Side-chain substitutions in a nanobody against a redoxin domain

One glutamate stood out in this site: it sat on a loop of the target, where all three CDRs of the starting nanobody converged on it. The target was a redoxin domain-containing protein from Gemmatimonadota, and the sequence here may be just one domain of it.

The target sequence: MALDRGDDHGRGRADRDLALGPEPGAGRGGRTARRSGGRGVRGLWRWALPLAAVPVLALLYWGLGQDQRRLPSALEGREAPAFRLANLYNPSDSVSLSDFEGKVVVLNYWASWCIPCIAEHPVLVRLRETYDPEEVALIGVLFQDRPENGMRFIEELGGEWPLVTDPGSLTAIEYGVYGVPETYFIGADGVVALRHDLAVTWELVERNVDSLIVVRDAAGPAGS

The starting nanobody: EVQLLESGGGEVQPGGSLRLSCAASGFPLSLNLMSWYRQAPGKQREWVSTIKMIYKTRYAESVKGRFTISRDNAKNTLYLQMSSLRAEDTAVYYCAKINYANLDYYSDVDAADYWGQGTLVTVKP

Co-folded model of the target and the binder:
Amino acid sequence: MALDRGDDHGRGRADRDLALGPEPGAGRGGRTARRSGGRGVRGLWRWALPLAAVPVLALLYWGLGQDQRRLPSALEGREAPAFRLANLYNPSDSVSLSDFEGKVVVLNYWASWCIPCIAEHPVLVRLRETYDPEEVALIGVLFQDRPENGMRFIEELGGEWPLVTDPGSLTAIEYGVYGVPETYFIGADGVVALRHDLAVTWELVERNVDSLIVVRDAAGPAGS
Amino acid sequence: EVQLLESGGGEVQPGGSLRLSCAASGFPLSLNLMSWYRQAPGKQREWVSTIKMIYKTRYAESVKGRFTISRDNAKNTLYLQMSSLRAEDTAVYYCAKINYANLDYYSDVDAADYWGQGTLVTVKP
């Protein structure tokens, strides 16, 4: 003998009688219509909407081929703010942005507590191993984290590039960094080409770095 | 262009000390793994020590505890402090830049892409 559970939640949850219209004078027939403010189903309205939606969907489809991060930050097109920051592994050693003059610079803000930073880290390792550091410098700025936690992150995930601390988040403030990961792509001329405030993908890195190398080479060699 | 210039070699008595220097130009030490290698007369070039960009150091077993690798990024200079020197440490010592594609294989002689001219260290028998 099978018990009929009455999986009848088909069940009446669908009954939305809570928002029955106000007082009786506005009765609405029909199954959906407890909610009567709009009173009546506006089905004719809904049939007009698909026709109006076509241009919107075309714009959205066209937008899918665009980098949504194309909106300029305050720094895109401007000189990257200078900094002089202590090395994470040797605080008596300092790293300045000017140490990388004439190179494409990829400046990455990260933290050990940042799950998307874990996801992007293999892309940064690949960047370091793909590009000659005479042409492209990757620099990691530890964001609002204890140095020993940052070191543990690197020991677990790898990484062989300059890593620095940012006391009081002073350079993060100048760069407009309020969360991690954020990555700045800086041309050899010291001008910010792109700020990316999500985990980087290899395609993004390759496209932007290769473009900046081409721009550098077209401008002619910087003096050594 | 990349240039590496070693200095500080010379003659020393057994148990003595020397400090080798390697002045680098054309690239920043802070972006590279740097190593010391050596070649004794009639022998193949062998790895001695590496300092990583994150300041971790590695040593060949034959020199562990006697040699110390270091660098000064502001001077763009690599150092090798050698102490308790023995006759078998007699060799030409080479500063080398590790190829950025070979970071995991730094103890292999083929991992380096640029070499200095070398500096001779002679430990008198």
């Amino acid at each position: 003998m099978a018990l009929d559970r009455g999986d009848d939640h088909g069940r009446g949850r669908a009954d939305r009688d809570l928002a029955l219209g106000p007082e009786p004078g506005a009765g609405r027939g029909g199954r959906t219509a407890r909610r009567s403010g709009g009173r009546g189903v506006r089905g004719l309205w809904r049939w007009a909407l698909p026709l109006a939606a076509v241009p919107v969907l075309a714009l959205l489809y066209w937008g899918l081929g665009q980098d949504q991060r194309r909106l300029p930050s305050a720094l895109e097109g401007r000189e990257a703010p200078a900094f002089r920051l202590a090395n994470l592994y040797n605080p008596s050693d300092s790293v300045s942005l000017s140490d990388f003059e004439g190179k494409v610079v990829v400046l990455n803000y990260w933290a050990s507590w940042c799950i998307p930073c874990i996801a992007e880290h293999p892309v940064l390792v690949r960047l370091r191993e793909t590009y000659d550091p005479e042409e492209v410098a990757l620099i990691g700025v530890l964001f609002q984290d204890r140095p020993e936690n940052g070191m543990r992150f690197i020991e677990e995930l790898g990484g062989e590039w300059p890593l620095v601390t940012d006391p009081g988040s002073l350079t993060a403030i100048e760069y407009g960094v309020y969360g991690v990961p954020e990555t700045y792509f800086i041309g050899a001329d010291g001008v910010v080409a792109l700020r990316h405030d999500l985990a980087v993908t290899w395609e993004l890195v390759e496209r932007n770095v290769d473009s900046l190398i081409v721009v550098r080479d077209a401008a002619g060699p910087a003096g050594s | 262009e990349v240039q590496l210039l070693e200095s500080g070699g010379g003659e020393v008595q057994p148990g003595g000390s020397l400090r080798l220097s390697c002045a680098a130009s054309g690239f920043p030490l802070s972006l590279n793994l740097m190593s010391w290698y050596r070649q004794a007369p009639g022998k193949q070039r062998e790895w001695v020590s590496t300092i990583k960009m994150i300041y971790k150091t590695r040593y060949a077993e034959s020199v562990k505890g006697r040699f110390t690798i270091s660098r000064d990024n502001a001077k763009n200079t690599l150092y090798l402090q050698m102490s308790s020197l023995r006759a078998e440490d007699t060799a030409v010592y080479y500063c080398a830049k590790i190829n950025y594609a070979n970071l995991d294989y730094y103890s292999d002689v083929d991992a380096a892409d640029y070499w200095g001219q070398g500096t001779l260290v002679t430990v008198k028998p």

Every structure and every effect on binding was computed rather than measured. Numbering is sequential along each chain and follows no antibody scheme.

That glutamate was the target's E160, and binder residues L33, K52, M53 and L103 lay against it. Each design was made from the best one so far, the incumbent, and compared with it.

1. We begin in CDR3, with Y100L and L103Y. Binder Y100 had rested along the target from E129 to P133, and binder L103 against target R128 and E160. With both substitutions, the binder likely ranked far below the incumbent, and they were dropped. The model found no reliable placement for it. Losing the broad ring at position 100 may have mattered, but this pair could not separate the two effects.

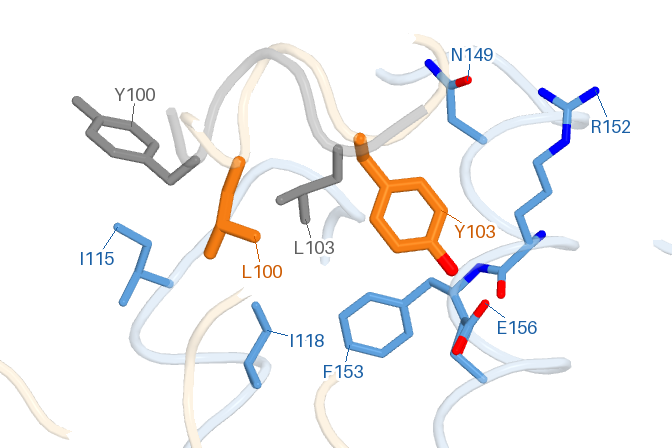
Y100L and L103Y near target I115, F153 and E156, with the old binder laid onto the new pose, old side chains in gray, new ones in orange and target residues in blue. Each close-up shows one of several predicted models, with close polar atoms joined by dashes; the discussion ignores those that don't recur across predictions.

2. This design combined L31I in CDR1 with Y55N in CDR2. The leucine had nestled among target F100, K103, P133 and P162, while the tyrosine had touched target Y89 and N90 and hydrogen-bonded to D93. On this prediction, the pair would make binding much weaker, so the incumbent stayed. No dependable pose emerged. Isoleucine branches closer to the backbone and asparagine has no ring, and either could have spoiled the fit.

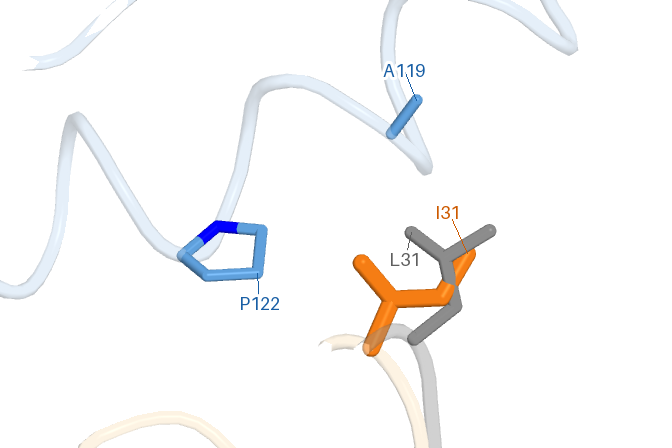
L31I near target A119 and P122, with the old binder overlaid on the new pose.

3. P28W replaced a CDR1 proline that had made no lasting contact with the target. The predicted outcome for binding was a gain, and this became the incumbent. The backbone of W28 hydrogen-bonded to target E134, and binder N32 gained a bond to the same glutamate. Proline has no amide hydrogen to donate, so the benefit may have come more from removing it than from adding an indole.

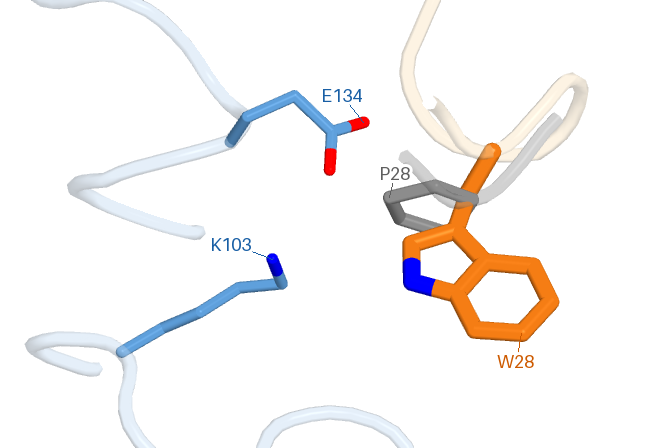
P28W with target K103 and E134.

4. Next came Y55Q with L103Y. Binder Y55 had been touching target Y89 and hydrogen-bonding to N90 and D93, and binder L103 still met target R128 and E160. The design likely ranked well beneath the incumbent and was set aside. Its pose was too uncertain to read. Glutamine can hydrogen-bond but offers no aromatic face, a possible cause, though neither substitution was isolated.

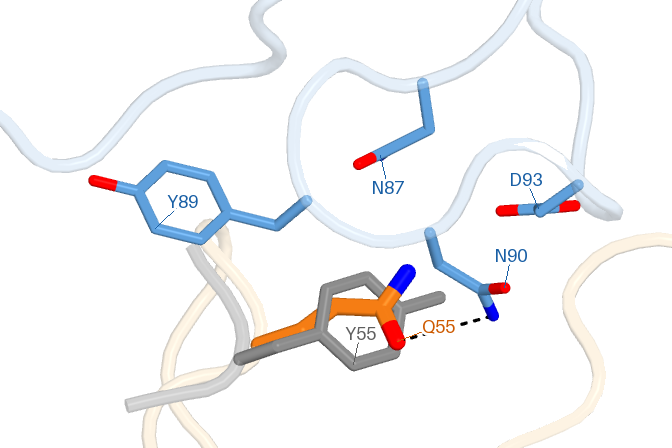
Y55Q beside target N87, Y89, N90 and D93.

5. Y55G, on its own, removed the side chain that met target Y89, N90 and D93. Binding was predicted to be much weaker, and the tyrosine stayed. Glycine only grazed that loop. Binder W28 and I54 picked up contacts, but binder L31 lost its backbone hydrogen bond to target R128. In this background, the new contacts apparently could not make up for the ring and its hydroxyl.

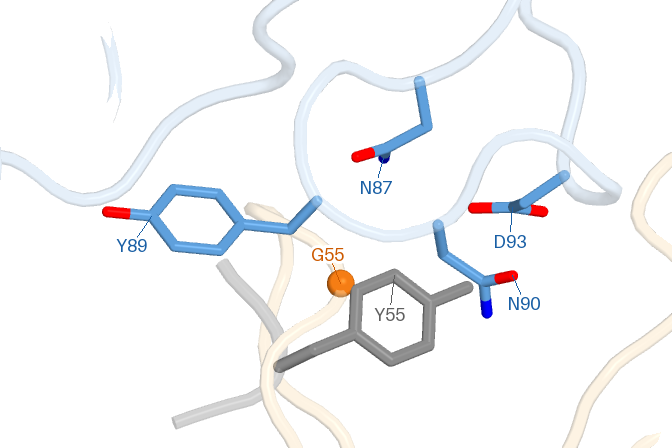
Y55G with target N87, Y89, N90 and D93.

6. I54L and Y55L changed neighbors in CDR2. Both old residues had leaned on target Y89, and the tyrosine had also bonded to N90 and D93. The computed outcome was a large loss, and neither was kept. There was no trustworthy pose to inspect. Leucine could not supply the hydroxyl's hydrogen bonds, although the altered branching at position 54 might also have contributed.

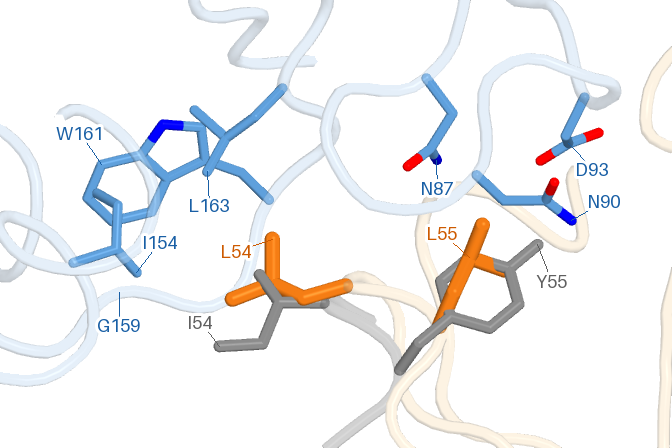
I54L and Y55L among target N87, N90, D93, W161 and L163.

7. L33F in CDR1 was paired with L103Y in CDR3. Binder L33 had only brushed target E160, while L103 had lain against both E160 and R128. With these substitutions, the binder likely ranked above the incumbent, and both were carried forward. F33 now pressed on target E160, Y103 kept to R128, and binder I54 gained packing and a backbone hydrogen bond with E160. Closer seating around that glutamate was a plausible reason, with the credit belonging to the pair.

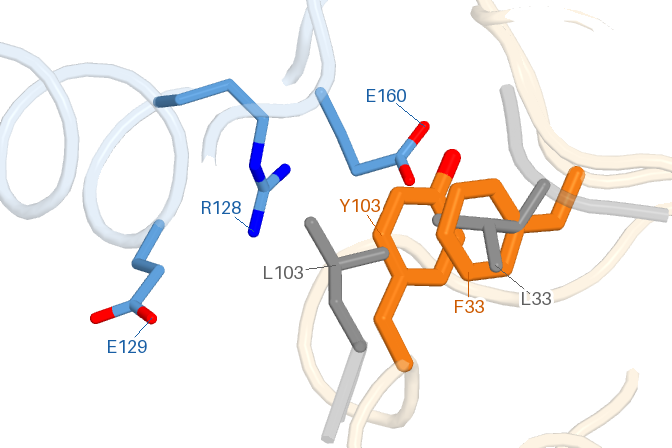
L33F and L103Y around target R128, E129 and E160.

8. F27L and W28T made two CDR1 side chains smaller. The phenylalanine had rested on target E134, and the tryptophan had hydrogen-bonded to the backbone of target D99 and, through its own backbone, to E134. On this prediction, binding would be stronger, and the design took over as incumbent. T28 kept the backbone bond, while L27 scarcely reached E134. The contacts did not explain the gain, but they suggested that the bond needed no indole.

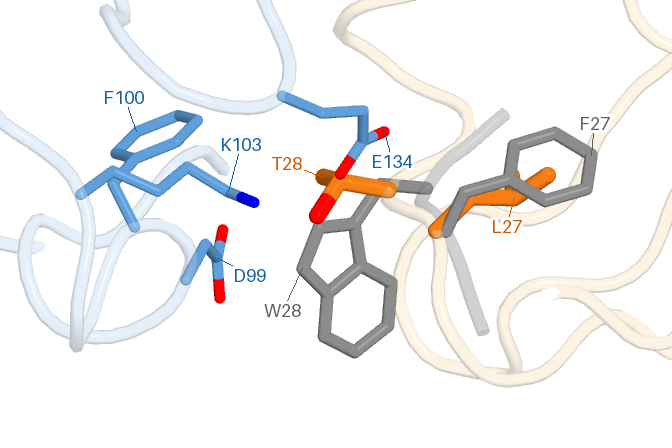
F27L and W28T near target D99, F100, K103 and E134.

9. F33E and Y100D exchanged two rings for acids. Binder F33 had covered target E160, and binder Y100 had lain along target Y131, D132 and P133. The modelled outcome was a loss, so both rings stayed. E33 sat close to the like-charged E160, D100 hardly touched the target, and binder Y55 lost its bond to target D93. Repulsion and lost packing probably outweighed a new salt bridge from binder R71 to D93.

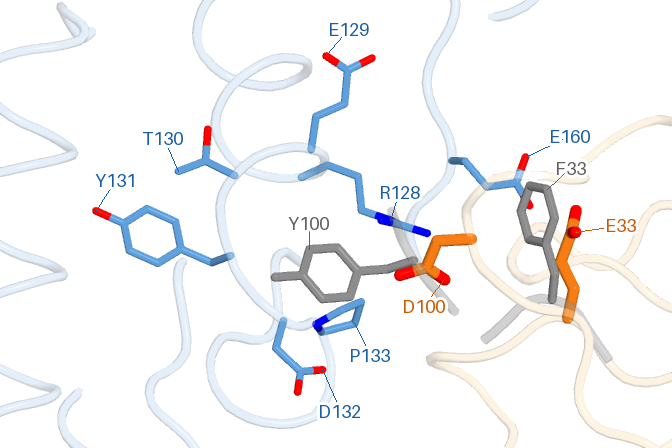
F33E and Y100D with target E160 and the stretch from R128 to P133.

10. Y55G was then combined with Y100P. Binder Y55 had been contacting target N87, Y89, N90 and D93, and binder Y100 the stretch from Y131 to P133. The design likely ranked alongside the incumbent, which held its place. P100 made no persistent contact, but the backbones of binder G55 and I54 hydrogen-bonded to target N90 and N87, respectively. Gains in CDR2 may have balanced losses in CDR3.

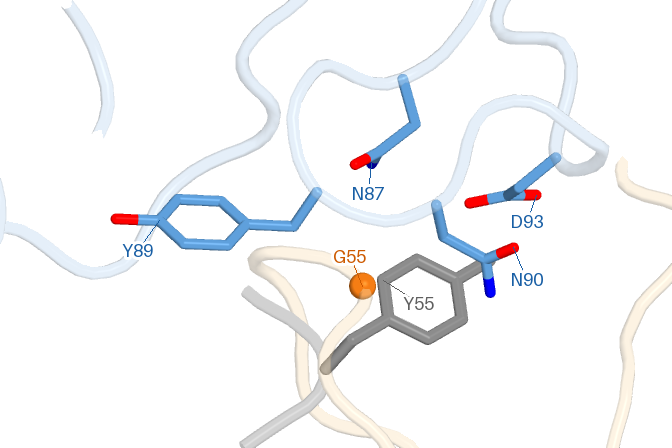
Y55G facing target N87, Y89, N90 and D93.

11. L31F enlarged the CDR1 residue that sat in a pocket formed by target F100, K103, P133, A137 and P162. Binding was expected to be far weaker, and leucine was retained. The ring reached only F100 and P162, and binder I54 lost its backbone bond to target E160. Phenylalanine was probably too bulky to settle into the pocket, and may have held CDR2 away as well.

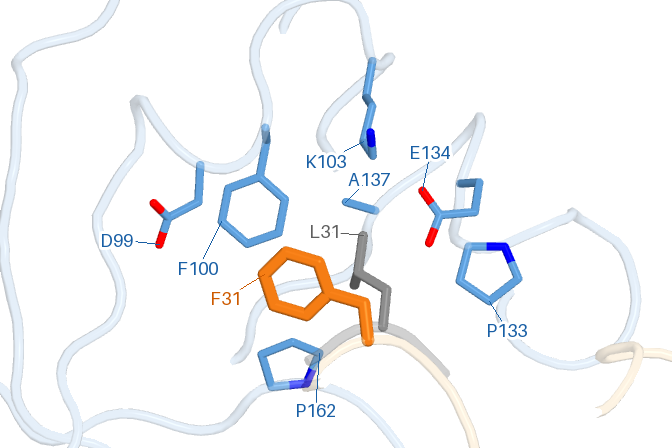
L31F among target F100, K103, P133, A137 and P162.

12. S30R put a long, positive side chain in CDR1, where serine had just skimmed target F100 and P162. The predicted result was a heavy loss, and serine stayed. Arginine formed salt bridges with target D93 and D99, yet binder M53 and I54 both lost their backbone bonds to target E160, and binder L31 left A137. Reaching those acids seemingly pulled the binder off more valuable contacts.

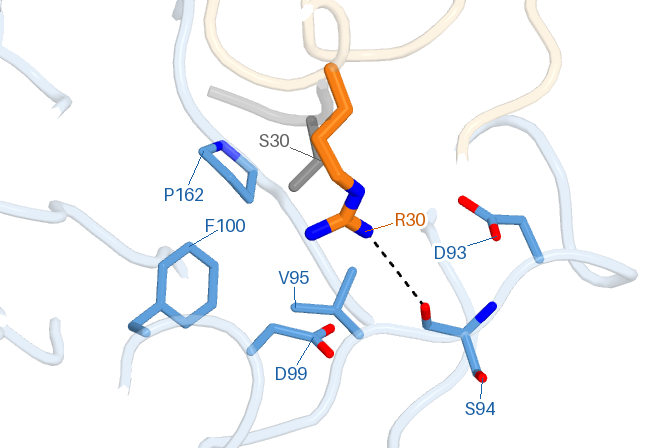
S30R near target D93, S94, D99 and F100.

13. L31N came together with Y55G. The leucine had filled the pocket by target F100 and P162, and the tyrosine had lain on the target loop from N87 to D93. This binder likely ranked level with the incumbent and did not replace it. N31 touched target F100 and A137 and hydrogen-bonded to the backbones of P133 and V136, while G55 again bonded to target N90. Asparagine is close to leucine in size, and those backbone partners may have made its polarity tolerable.

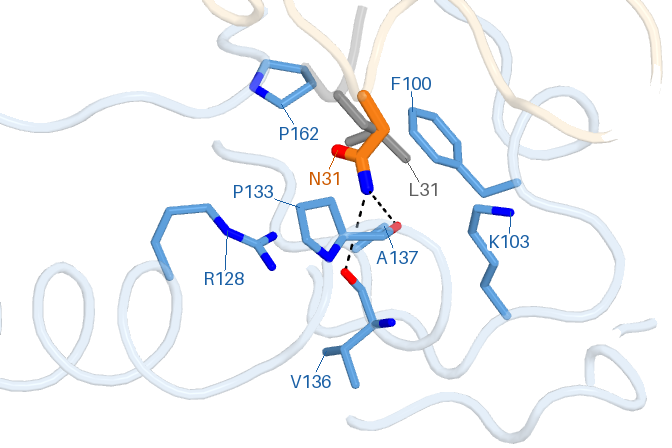
L31N with target F100, P133, V136 and A137.

14. Y55G was now made alone, again removing the ring from target N87, Y89, N90 and D93. On this prediction it would strengthen binding, and it was carried forward. The G55 backbone bonded to target N90, while binder I54 bonded to N87 and reached L163. Glycine seemingly let CDR2 lie closer to the target. The same substitution had fared badly in design 5, so its value apparently depended on the intervening changes at binder positions 27, 28, 33 and 103. The comparison also implied that Y100P and L31N had each cancelled this gain.

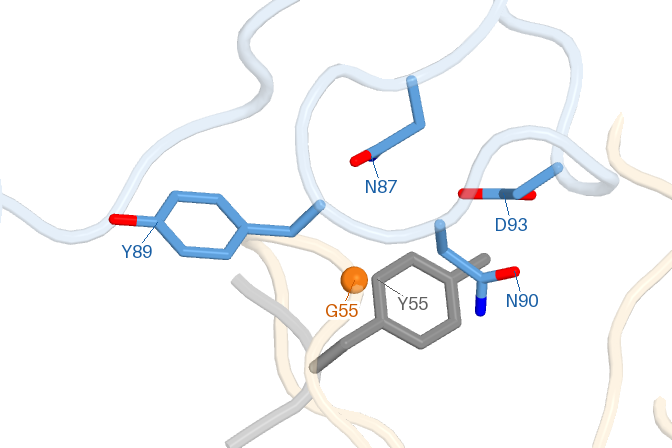
Y55G alongside target N87, Y89, N90 and D93.

15. L27F restored the starting residue where leucine had made only glancing contact with target E134. The computed outcome for binding was a loss, and leucine remained. Phenylalanine touched E134 just as lightly, so the contacts offered no explanation. The result did suggest that F27L had contributed in design 8.

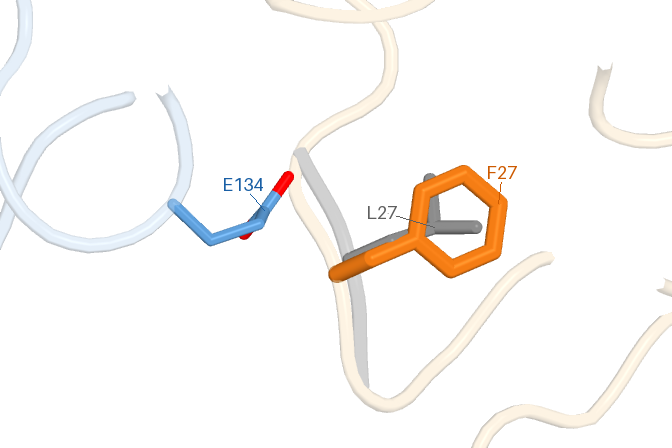
L27F beside target E134.

16. T28P and I54E altered CDR1 and CDR2 together. Binder T28 had touched target F100 and bonded through its backbone to E134. Binder I54 had lain against target Y89, E160 and L163, with backbone bonds to N87 and E160. The design likely ranked far below the incumbent and was discarded. No convincing pose was found. Proline would remove a backbone donor, and glutamate would bring negative charge next to target E160; either could have been responsible.

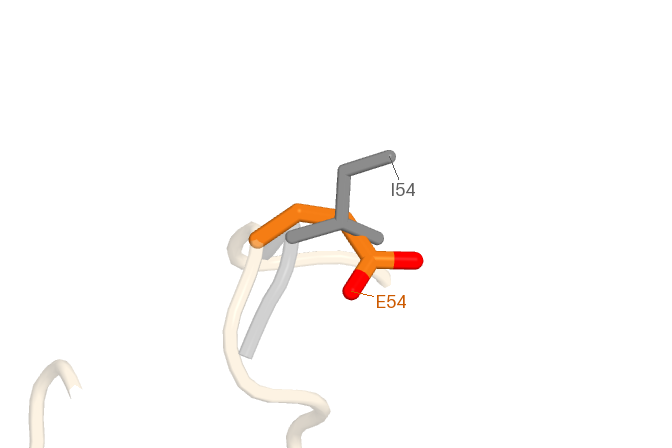
I54E, with the old binder superimposed on the new pose and no target residue near enough to draw.

17. M53Y replaced a CDR2 methionine that had fitted among target R128, P133, E160, W161 and P162, with a backbone bond to E160. Binding was predicted to be much weaker, and methionine stayed. Tyrosine kept R128, E160 and W161 but lost both prolines and that bond, and binder Y100 lost its hydrogen bond to the backbone of target R128. A rigid ring probably could not follow the contour that a flexible chain had.

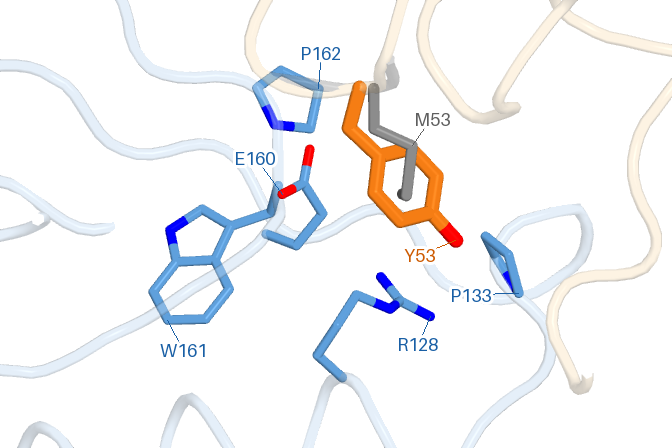
M53Y among target R128, P133, E160, W161 and P162.

The best overall was design 14, which carried F27L, P28T, L33F, Y55G and L103Y and was predicted to bind far better than the start.

Its sequence: EVQLLESGGGEVQPGGSLRLSCAASGLTLSLNFMSWYRQAPGKQREWVSTIKMIGKTRYAESVKGRFTISRDNAKNTLYLQMSSLRAEDTAVYYCAKINYANYDYYSDVDAADYWGQGTLVTVKP

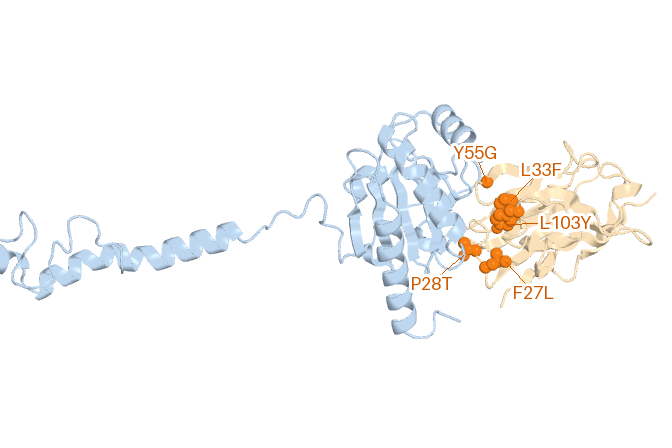
The whole final complex, with the target in pale blue, the binder in pale orange and the side chains that differ from the start as orange spheres.

So what did this target want from a binder? At the center, the predictions favored nonpolar side chains of moderate size: leucine at binder position 31, in the pocket by target F100 and P162, and flexible methionine at 53. Around target E160 they favored isoleucine at 54 and the jointly introduced F33 and Y103, with binder Y100 retained against target P133.

They also favored hydrogen bonds from the binder's backbone. That meant a residue other than proline at 28 to engage target E134, with leucine beside it at 27, and it meant keeping binder positions 53 and 54 bonded to target E160. Glycine at 55 added a backbone bond to target N90, but was preferred to tyrosine only once the other substitutions were in place.

The predictions went against aromatic rings at binder positions 27, 31 and 53, against designs that placed an acid near target E160, and against arginine at 30, whose salt bridges came at the expense of those central backbone bonds.